Interviewer: The target is a cupin domain-containing protein from Pantoea, possibly one domain of it: MKPVLFTAQQQQDLSPWEPIASPLSEPCSMHRAAETEIAQYPGTSMGIWDCTPGIWRRGLMQREYCYFLSGHCFFTPDGGETLEIKAGDSIFFPQQTHGTWDVRETVRKAFFIMGDQPV

The starting binder is a nanobody: QVQLVQSGGGLVQAGGSLRLSCAASVRTFSDYLLGWYRQAPGKQRELVADILSETIASYADSGKGRFTISRDNAKNTVYLQMNRLKPEDTAVYYCHAEFTNKFGESAWGQGTQVTVSS

A model of the two together, with the target as the first chain:
Amino acid sequence: MKPVLFTAQQQQDLSPWEPIASPLSEPCSMHRAAETEIAQYPGTSMGIWDCTPGIWRRGLMQREYCYFLSGHCFFTPDGGETLEIKAGDSIFFPQQTHGTWDVRETVRKAFFIMGDQPV
Amino acid sequence: QVQLVQSGGGLVQAGGSLRLSCAASVRTFSDYLLGWYRQAPGKQRELVADILSETIASYADSGKGRFTISRDNAKNTVYLQMNRLKPEDTAVYYCHAEFTNKFGESAWGQGTQVTVSS
């Protein structure tokens, strides 16, 4: 197995802005990403993700690590306490996380999605 | 591509019940966040309930205690049981599916009219 490099230049190849799929507010948050799959570990990927202000529903079936490069947001897991997230913060999402994002200032995060199935 | 086909709905008197169904054409139904939204004339589409797994669901305040979302992963179907219906529940109801492991994969059902008469 070899290291996978995701260069700063590759991170500039962002997808078009698209509306968040499960919005709770207007104007709807817009998001985009640059992502690379880790072929040796199915379901595993890393990337950069941008999201504009808005409130929206999120379900995560995979474990995910995020490091926030910029912006300001809150995440409230269903039945749990609201977490404030600022630039420089990291957050880990266990499998089956269900909750609400409240993005106050456009965020950029680096993410690592961990596949459930080992090679 | 995910396709959603809704059934159920119709006219019911206040205090009555309805069950909405939404069948999905996907290989990995369990990987989708499913939800029910509604839109009354002149109003914004709003979340009614969503469900991540057979045991993880959430409800908007407007239907909490009256509405139950459920899913049958073996049948690729999501349901909304609506009890003690009120005239203000009158709307077009839409099912929604969003792939939880990647961004951008989502779909809406065609809509089902629910009309609650006083």

Where do they meet?

Designer: On target strands bearing Trp49, Arg57, Arg58, Gly59, Gln96 and His98, and on loops around Ala21 and Met61. The nanobody uses all three CDRs and some framework. Numbering is sequential along each chain, not an antibody scheme. All structures and binding effects here are computed, not measured.

Interviewer: What does Thr100→Tyr do in the binder's CDR3?

Designer: Predicted affinity falls sharply. Threonine rests against the target's Gly59 and Met61, and its backbone hydrogen-bonds to target Arg58. With tyrosine, no reliable complex emerges, perhaps because the ring cannot fit so near the target's backbone. The starting design remains the running best.

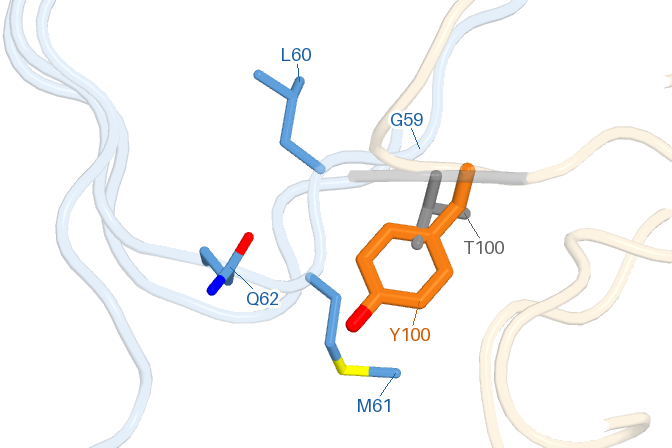
Thr100→Tyr near target Gly59, Leu60, Met61 and Gln62, with the old side chain gray, the new one orange and target residues blue. In every panel, a dashed line is a polar contact in that particular model; the text counts only contacts that most of the models share.

Interviewer: And Leu33→Phe, in CDR1?

Designer: It is predicted to improve binding. Leucine reaches only the target's His98, while phenylalanine also covers Arg57, Arg58 and Gly59. Glycine leaves the strand exposed, which plausibly suits a flat ring. Binder Thr100 loses its contact with Gly59, but this variant becomes the running best.

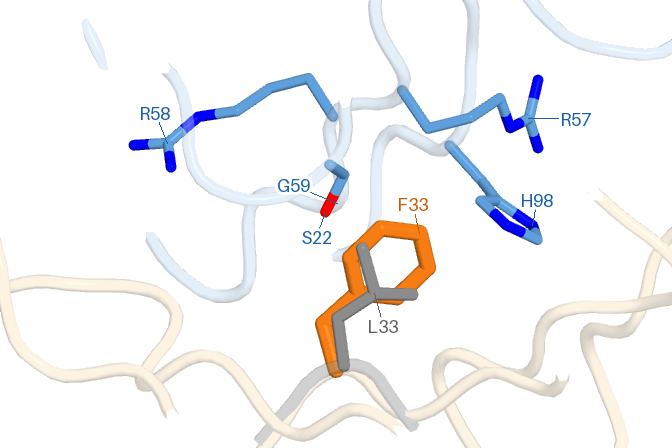
Leu33→Phe beside target Arg57, Arg58, Gly59 and His98.

Interviewer: What about Ser53→Thr + Ser58→Gly in CDR2 + Asn101→Leu in CDR3?

Designer: Predicted affinity rises. Serine 53 only grazes the target's Gln96, whereas threonine, with its extra methyl, nestles against Gln96 and Met61. Binder position 58 stays marginal, Leu101 lies against target Gln62 as asparagine did, and binder Phe103 gains target Trp56. Added packing may explain it, though no single replacement can take the credit. All three carry forward.

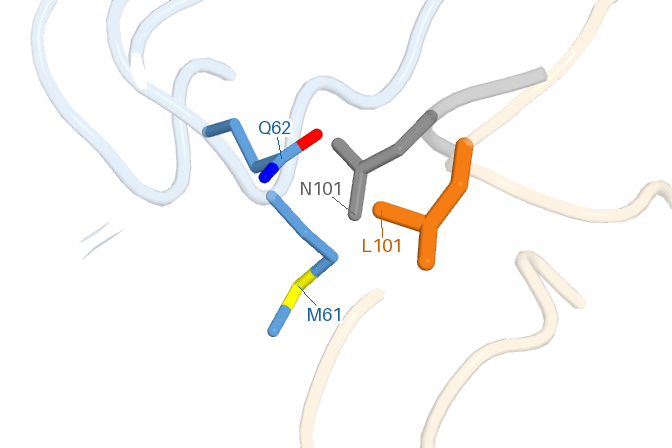
Asn101→Leu with target Met61 and Gln62.

Interviewer: How does Phe33→Ile + Ile56→Val + Phe103→Gly fare?

Designer: Predicted binding is greatly reduced, and the binder cannot be placed with confidence. In the running best, Phe33 covers the strand around target Gly59, Ile56 in CDR2 meets target Gln96 and His98, and Phe103 in CDR3 sits among target His31, Trp49, Trp56 and Arg58. Shrinking all three probably removes too much nonpolar surface.

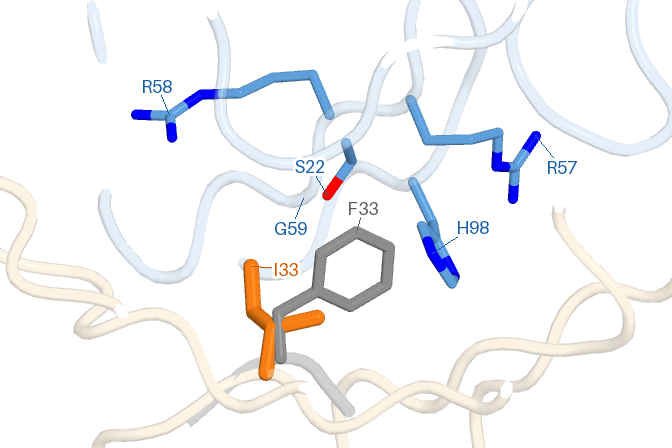
Phe33→Ile near target Ser22, Arg57, Arg58, Gly59 and His98.

Interviewer: Asp50→Glu keeps the charge in CDR2. What happens?

Designer: It is computed to be strongly unfavorable. Aspartate forms a salt bridge with the target's Arg57 and a hydrogen bond with His98, close to the like-charged Asp78. Glutamate yields no credible pose. Its extra methylene may push the carboxylate past its partners or toward Asp78, so aspartate stays.

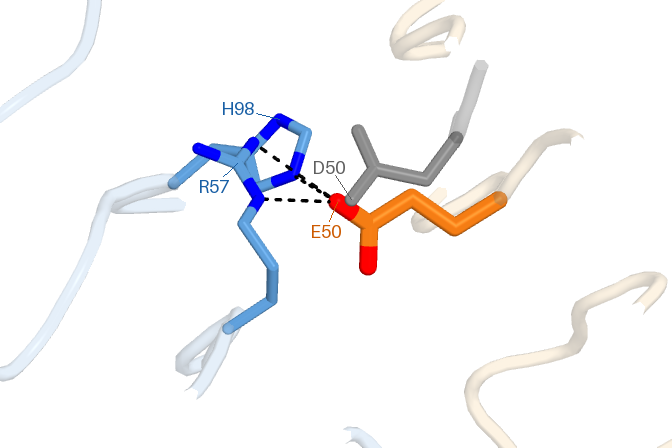
Asp50→Glu with target Arg57 and His98.

Interviewer: And Ala57→Thr in CDR2 + Thr100→Ser?

Designer: Predicted affinity is much higher. Binder Thr57 only brushes target Asp78 and His98. At binder position 100, packing against target Met61 gives way to a hydrogen bond between their backbones. Neighboring Leu101 gains contact with Met61 and a backbone hydrogen bond to target Gln62, though binder Glu98 loses its salt bridge to target Arg58. Serine may let the loop settle closer, but neither replacement is tested alone. This is the new running best.

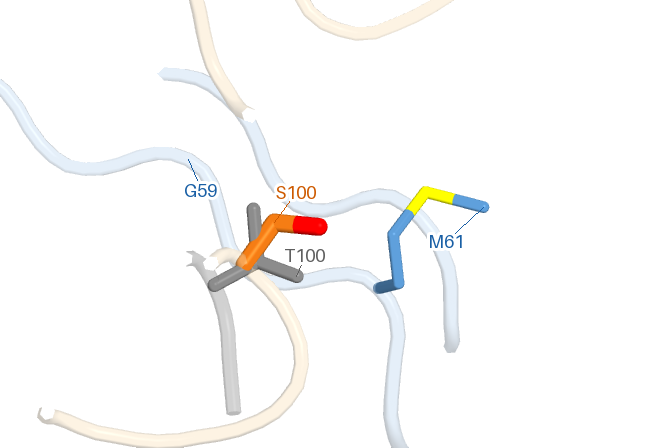
Thr100→Ser beside target Gly59 and Met61.

Interviewer: What comes of Ile56→Arg + Phe103→Pro?

Designer: The pair is predicted to impair binding. Arginine adds hydrogen bonds to the target's Gln96 but leaves His98. Proline merely skims target Arg58 and Ile113, where phenylalanine fills the space among Ile20, His31, Trp49, Trp56 and Arg58. Binder Leu101 also loses its bond to target Gln62. The new polar contacts apparently cannot offset these losses, and neither replacement is kept.

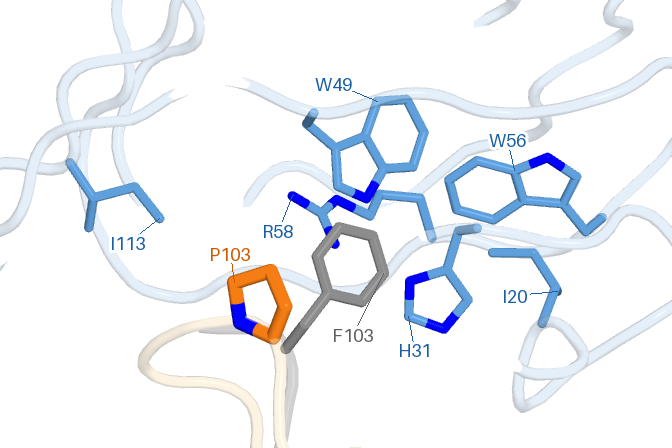
Phe103→Pro among target Ile20, His31, Trp49, Trp56, Arg58 and Ile113.

Interviewer: And Ile56→Leu alone?

Designer: Predicted binding is essentially unchanged. Leucine keeps the target's Gln96 and lets go of His98, which binder Leu52 picks up. This position seems to tolerate a shift in branching. The running best retains isoleucine.

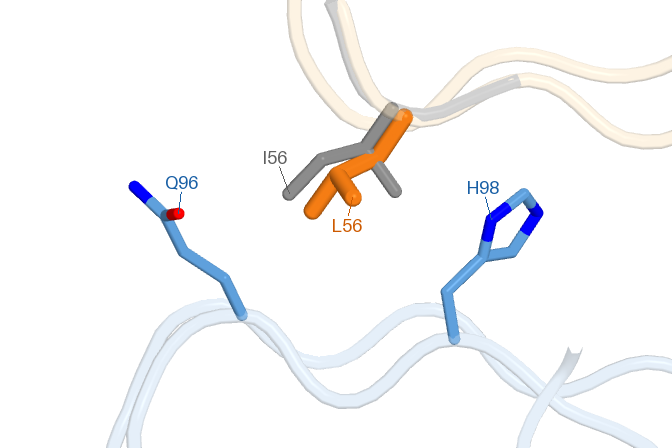
Ile56→Leu beside target Gln96 and His98.

Interviewer: What does Glu98→Asp do in CDR3?

Designer: Predicted affinity stays about level. The shorter acid still touches the target's Ala21 but loses the hydrogen bond to Ser22, suggesting that this bond contributes little. Unlike binder Asp50, this acid seems to have some freedom in length. Glutamate stays.

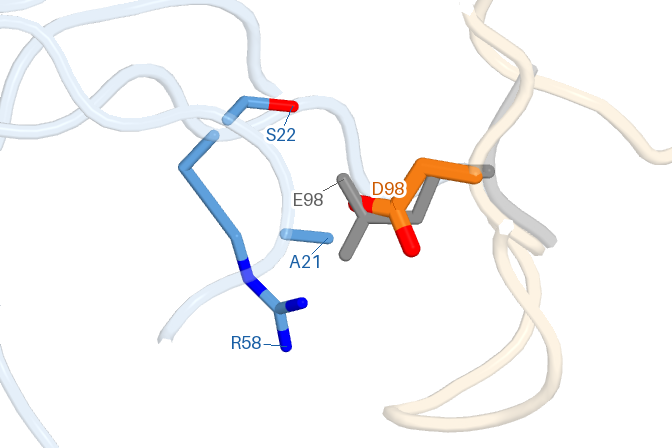
Glu98→Asp near target Ala21, Ser22 and Arg58.

Interviewer: How about Leu52→Trp, in CDR2?

Designer: Predicted affinity falls steeply, with no dependable model of the complex. Leucine fits among the target's Gly59, Met61 and Gln96, and an indole is probably too bulky for that space. The running best keeps leucine.

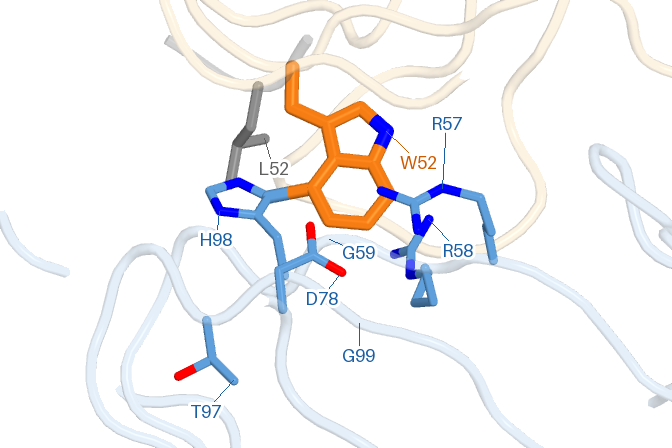
Leu52→Trp near target Arg57, Arg58, Gly59, Asp78 and His98.

Interviewer: And Phe33→Met + Ile56→Ser + Phe103→Gln?

Designer: Predicted binding is reduced. Methionine holds the target's Arg58 and Gly59 but misses Arg57 and His98. Serine hydrogen-bonds to His98, while glutamine makes only glancing contact with target His31, Trp49 and Trp56. Binder Lys102 loses a salt bridge to target Glu35, and Leu101 its bond to target Gln62. Polar gains again seem a poor trade for aromatic packing, and the variant is set aside.

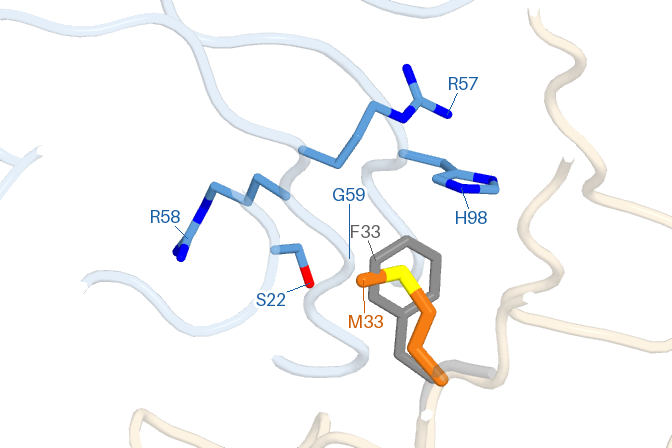
Phe33→Met with target Ser22, Arg57, Arg58, Gly59 and His98.

Interviewer: What about Phe33→Ile + Leu101→Val?

Designer: Together they are computed to be highly unfavorable. Of the ring's target partners, isoleucine keeps only Gly59. Valine still meets target Gln62 but loses the backbone bond to it and the contact with Met61. Both smaller, beta-branched side chains seem to fall short, so the running best stands.

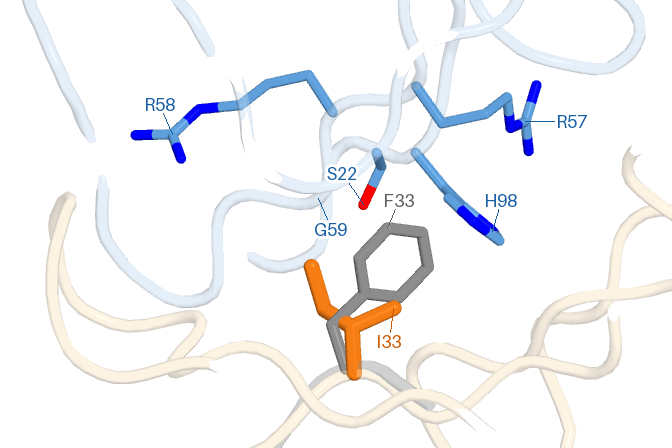
Phe33→Ile beside target Arg57, Arg58, Gly59 and His98.

Interviewer: How does Leu52→Tyr + His96→Met + Phe103→Ile turn out?

Designer: Predicted affinity is far lower, and the binder's placement becomes uncertain. Binder His96, in CDR3, normally hydrogen-bonds to the backbone of target Ala21, which methionine's side chain cannot do. Tyrosine may crowd the space Leu52 occupies, and isoleucine may underfill the aromatic pocket. The causes cannot be separated, and none of these carries forward.

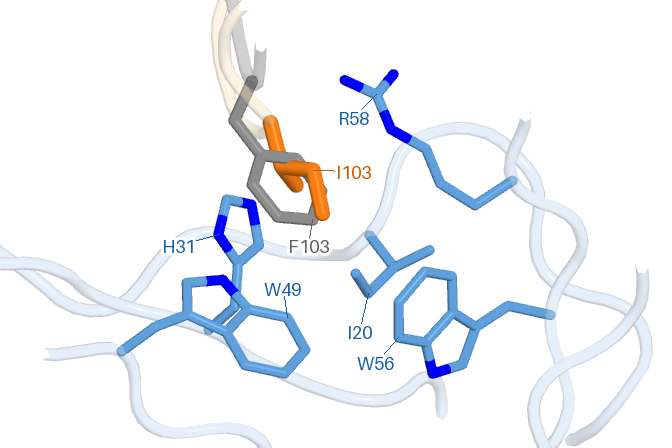
Phe103→Ile among target Ile20, His31, Trp49, Trp56 and Arg58.

Interviewer: And Ser100→Asn + Leu101→Phe?

Designer: They are predicted to impair binding severely. Both still lie against the target's Met61, and phenylalanine against Gln62, but the backbone hydrogen bonds to those residues disappear. Further along, binder Lys102 loses target Glu35, and Phe103 loses target Trp56 and Arg58. The larger side chains may displace the whole loop, so Ser100 and Leu101 stay.

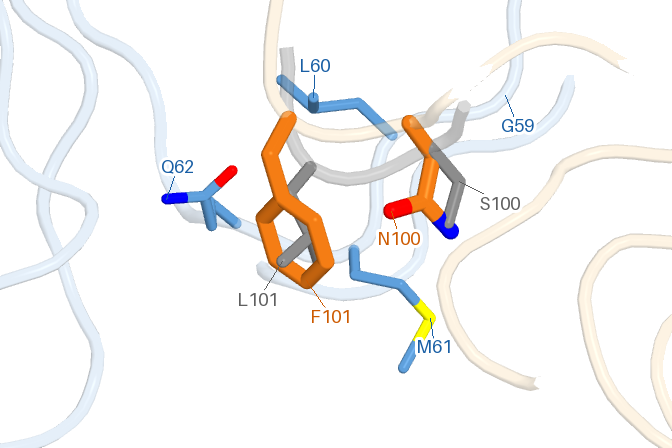
Ser100→Asn + Leu101→Phe along target Gly59, Leu60, Met61 and Gln62.

Interviewer: What does Thr53→Ser + Ile56→Thr + Gly58→Lys do to CDR2?

Designer: Predicted binding is drastically reduced, with no trustworthy pose. The first two trim side chains that lean on the target's Gln96. Lysine adds bulk and positive charge near target Arg57, although Asp78 is also nearby. Earlier designs dock with serine at binder position 53, so the other replacements are more suspect, but the contacts cannot settle it. The running best holds.

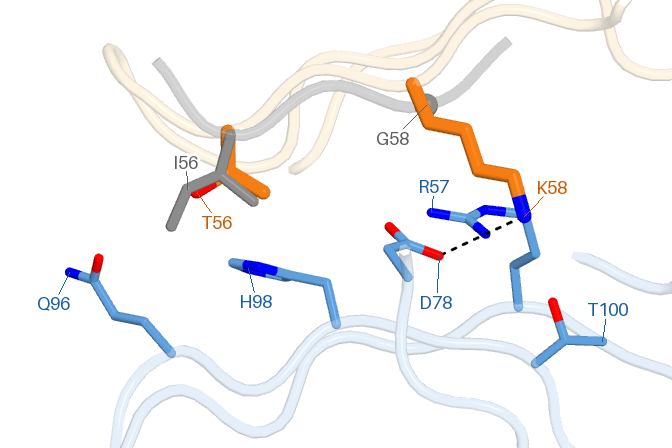
Ile56→Thr + Gly58→Lys near target Arg57, Asp78, Gln96 and His98.

Interviewer: And Phe33→Tyr + Leu52→Phe?

Designer: Predicted affinity falls a long way, and no convincing complex forms in the model. Both original residues touch the target's Gly59, so an added hydroxyl and a second ring may compete for room. As with tryptophan and tyrosine, an aromatic at binder position 52 accompanies a lost pose, which leaves Tyr33's own effect unknown. Neither is adopted.

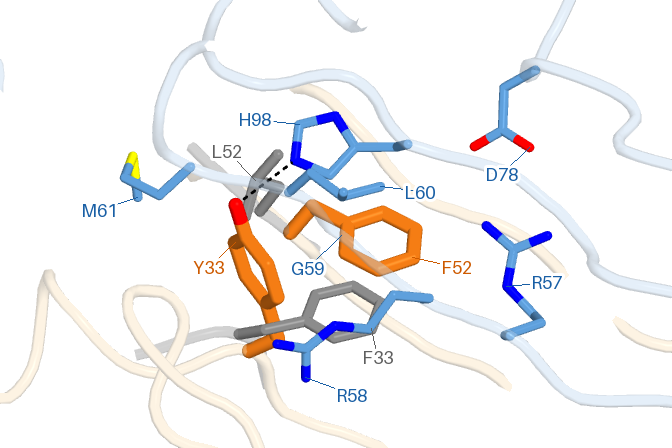
Phe33→Tyr + Leu52→Phe around target Arg57, Gly59, Met61 and His98.

Interviewer: What happens with Phe33→Ile + Leu101→His?

Designer: Predicted affinity is much lower. Isoleucine again reaches only the target's Gly59, and histidine touches Gln62 but not Met61. The backbone bonds from binder positions 100 and 101 are gone, as are Lys102's bridge to target Glu35 and Phe103's contact with target Trp56. Ile33 recurs in poor variants, though never alone, so the cost may be shared. The running best is unaltered.

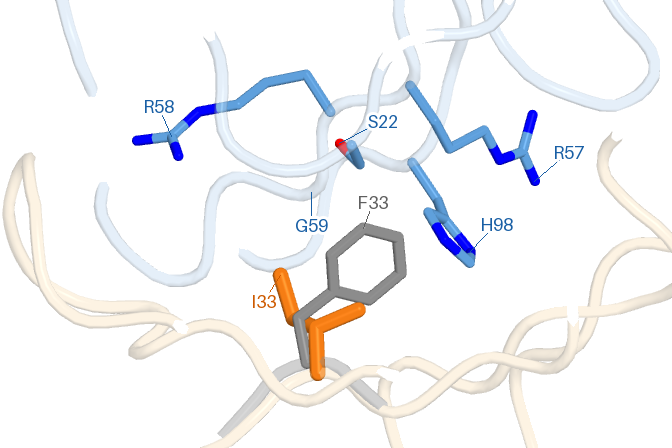
Phe33→Ile against target Ser22, Arg57, Arg58, Gly59 and His98.

Interviewer: And Leu52→Asn + Glu98→Tyr?

Designer: That combination is computed to be very unfavorable, leaving the pose unresolved. Asparagine is close to leucine in size but puts a polar amide beside the target's Met61. Tyrosine swaps an acid for a large ring by target Ala21 and Ser22. Either could be responsible, and neither is kept.

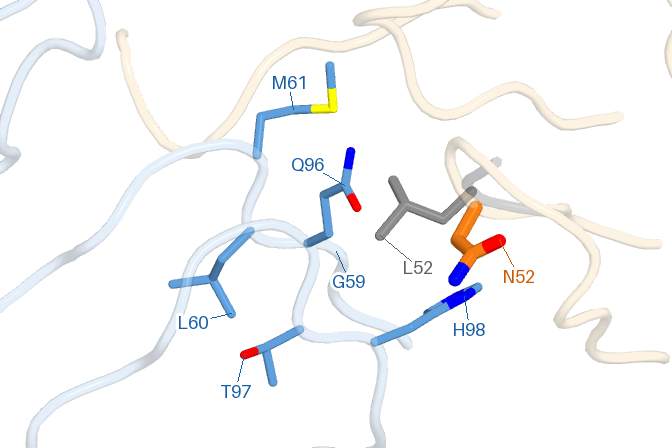
Leu52→Asn near target Gly59, Met61, Gln96 and His98.

Interviewer: Which design comes out best overall?

Designer: The one carrying Leu33→Phe + Ser53→Thr + Ala57→Thr + Ser58→Gly + Thr100→Ser + Asn101→Leu. Its predicted affinity is far higher than the starting design's, and its interface is modelled with confidence.

Its sequence is: QVQLVQSGGGLVQAGGSLRLSCAASVRTFSDYFLGWYRQAPGKQRELVADILTETITGYADSGKGRFTISRDNAKNTVYLQMNRLKPEDTAVYYCHAEFSLKFGESAWGQGTQVTVSS

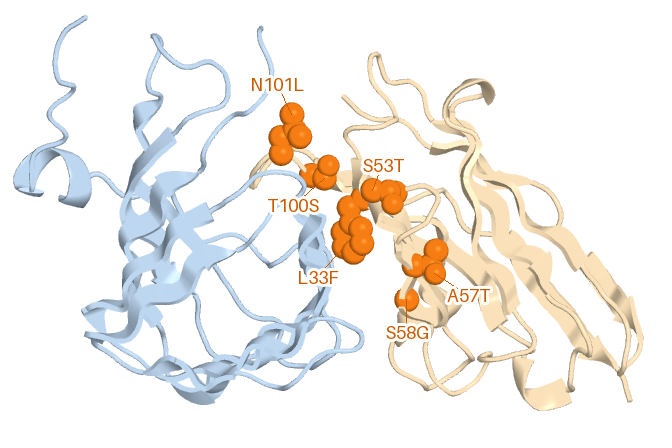
The final complex, with the target pale blue, the binder pale orange and side chains that differ from the start as orange spheres.

Interviewer: So what does this target want from a binder?

Designer: The predictions favor phenylalanine at binder position 33, over the strand around target Gly59, and at 103, in the pocket lined by target His31, Trp49 and Trp56, although 103 is never changed alone. In CDR2 they favor the short acid Asp50 facing target Arg57 and His98, with Leu52 and Thr53 against target Met61 and Gln96. In CDR3 they favor a small Ser100 followed by Leu101, whose backbones bond to target Met61 and Gln62, with Lys102 pairing with target Glu35 and Glu37 and His96 bonding to target Ala21.

Binder position 56 accepts isoleucine or leucine, and 98 either acid. The predictions argue against lengthening Asp50, adding bulk at 52 or 100, and trading either phenylalanine for something smaller or polar, even when new hydrogen bonds appear elsewhere.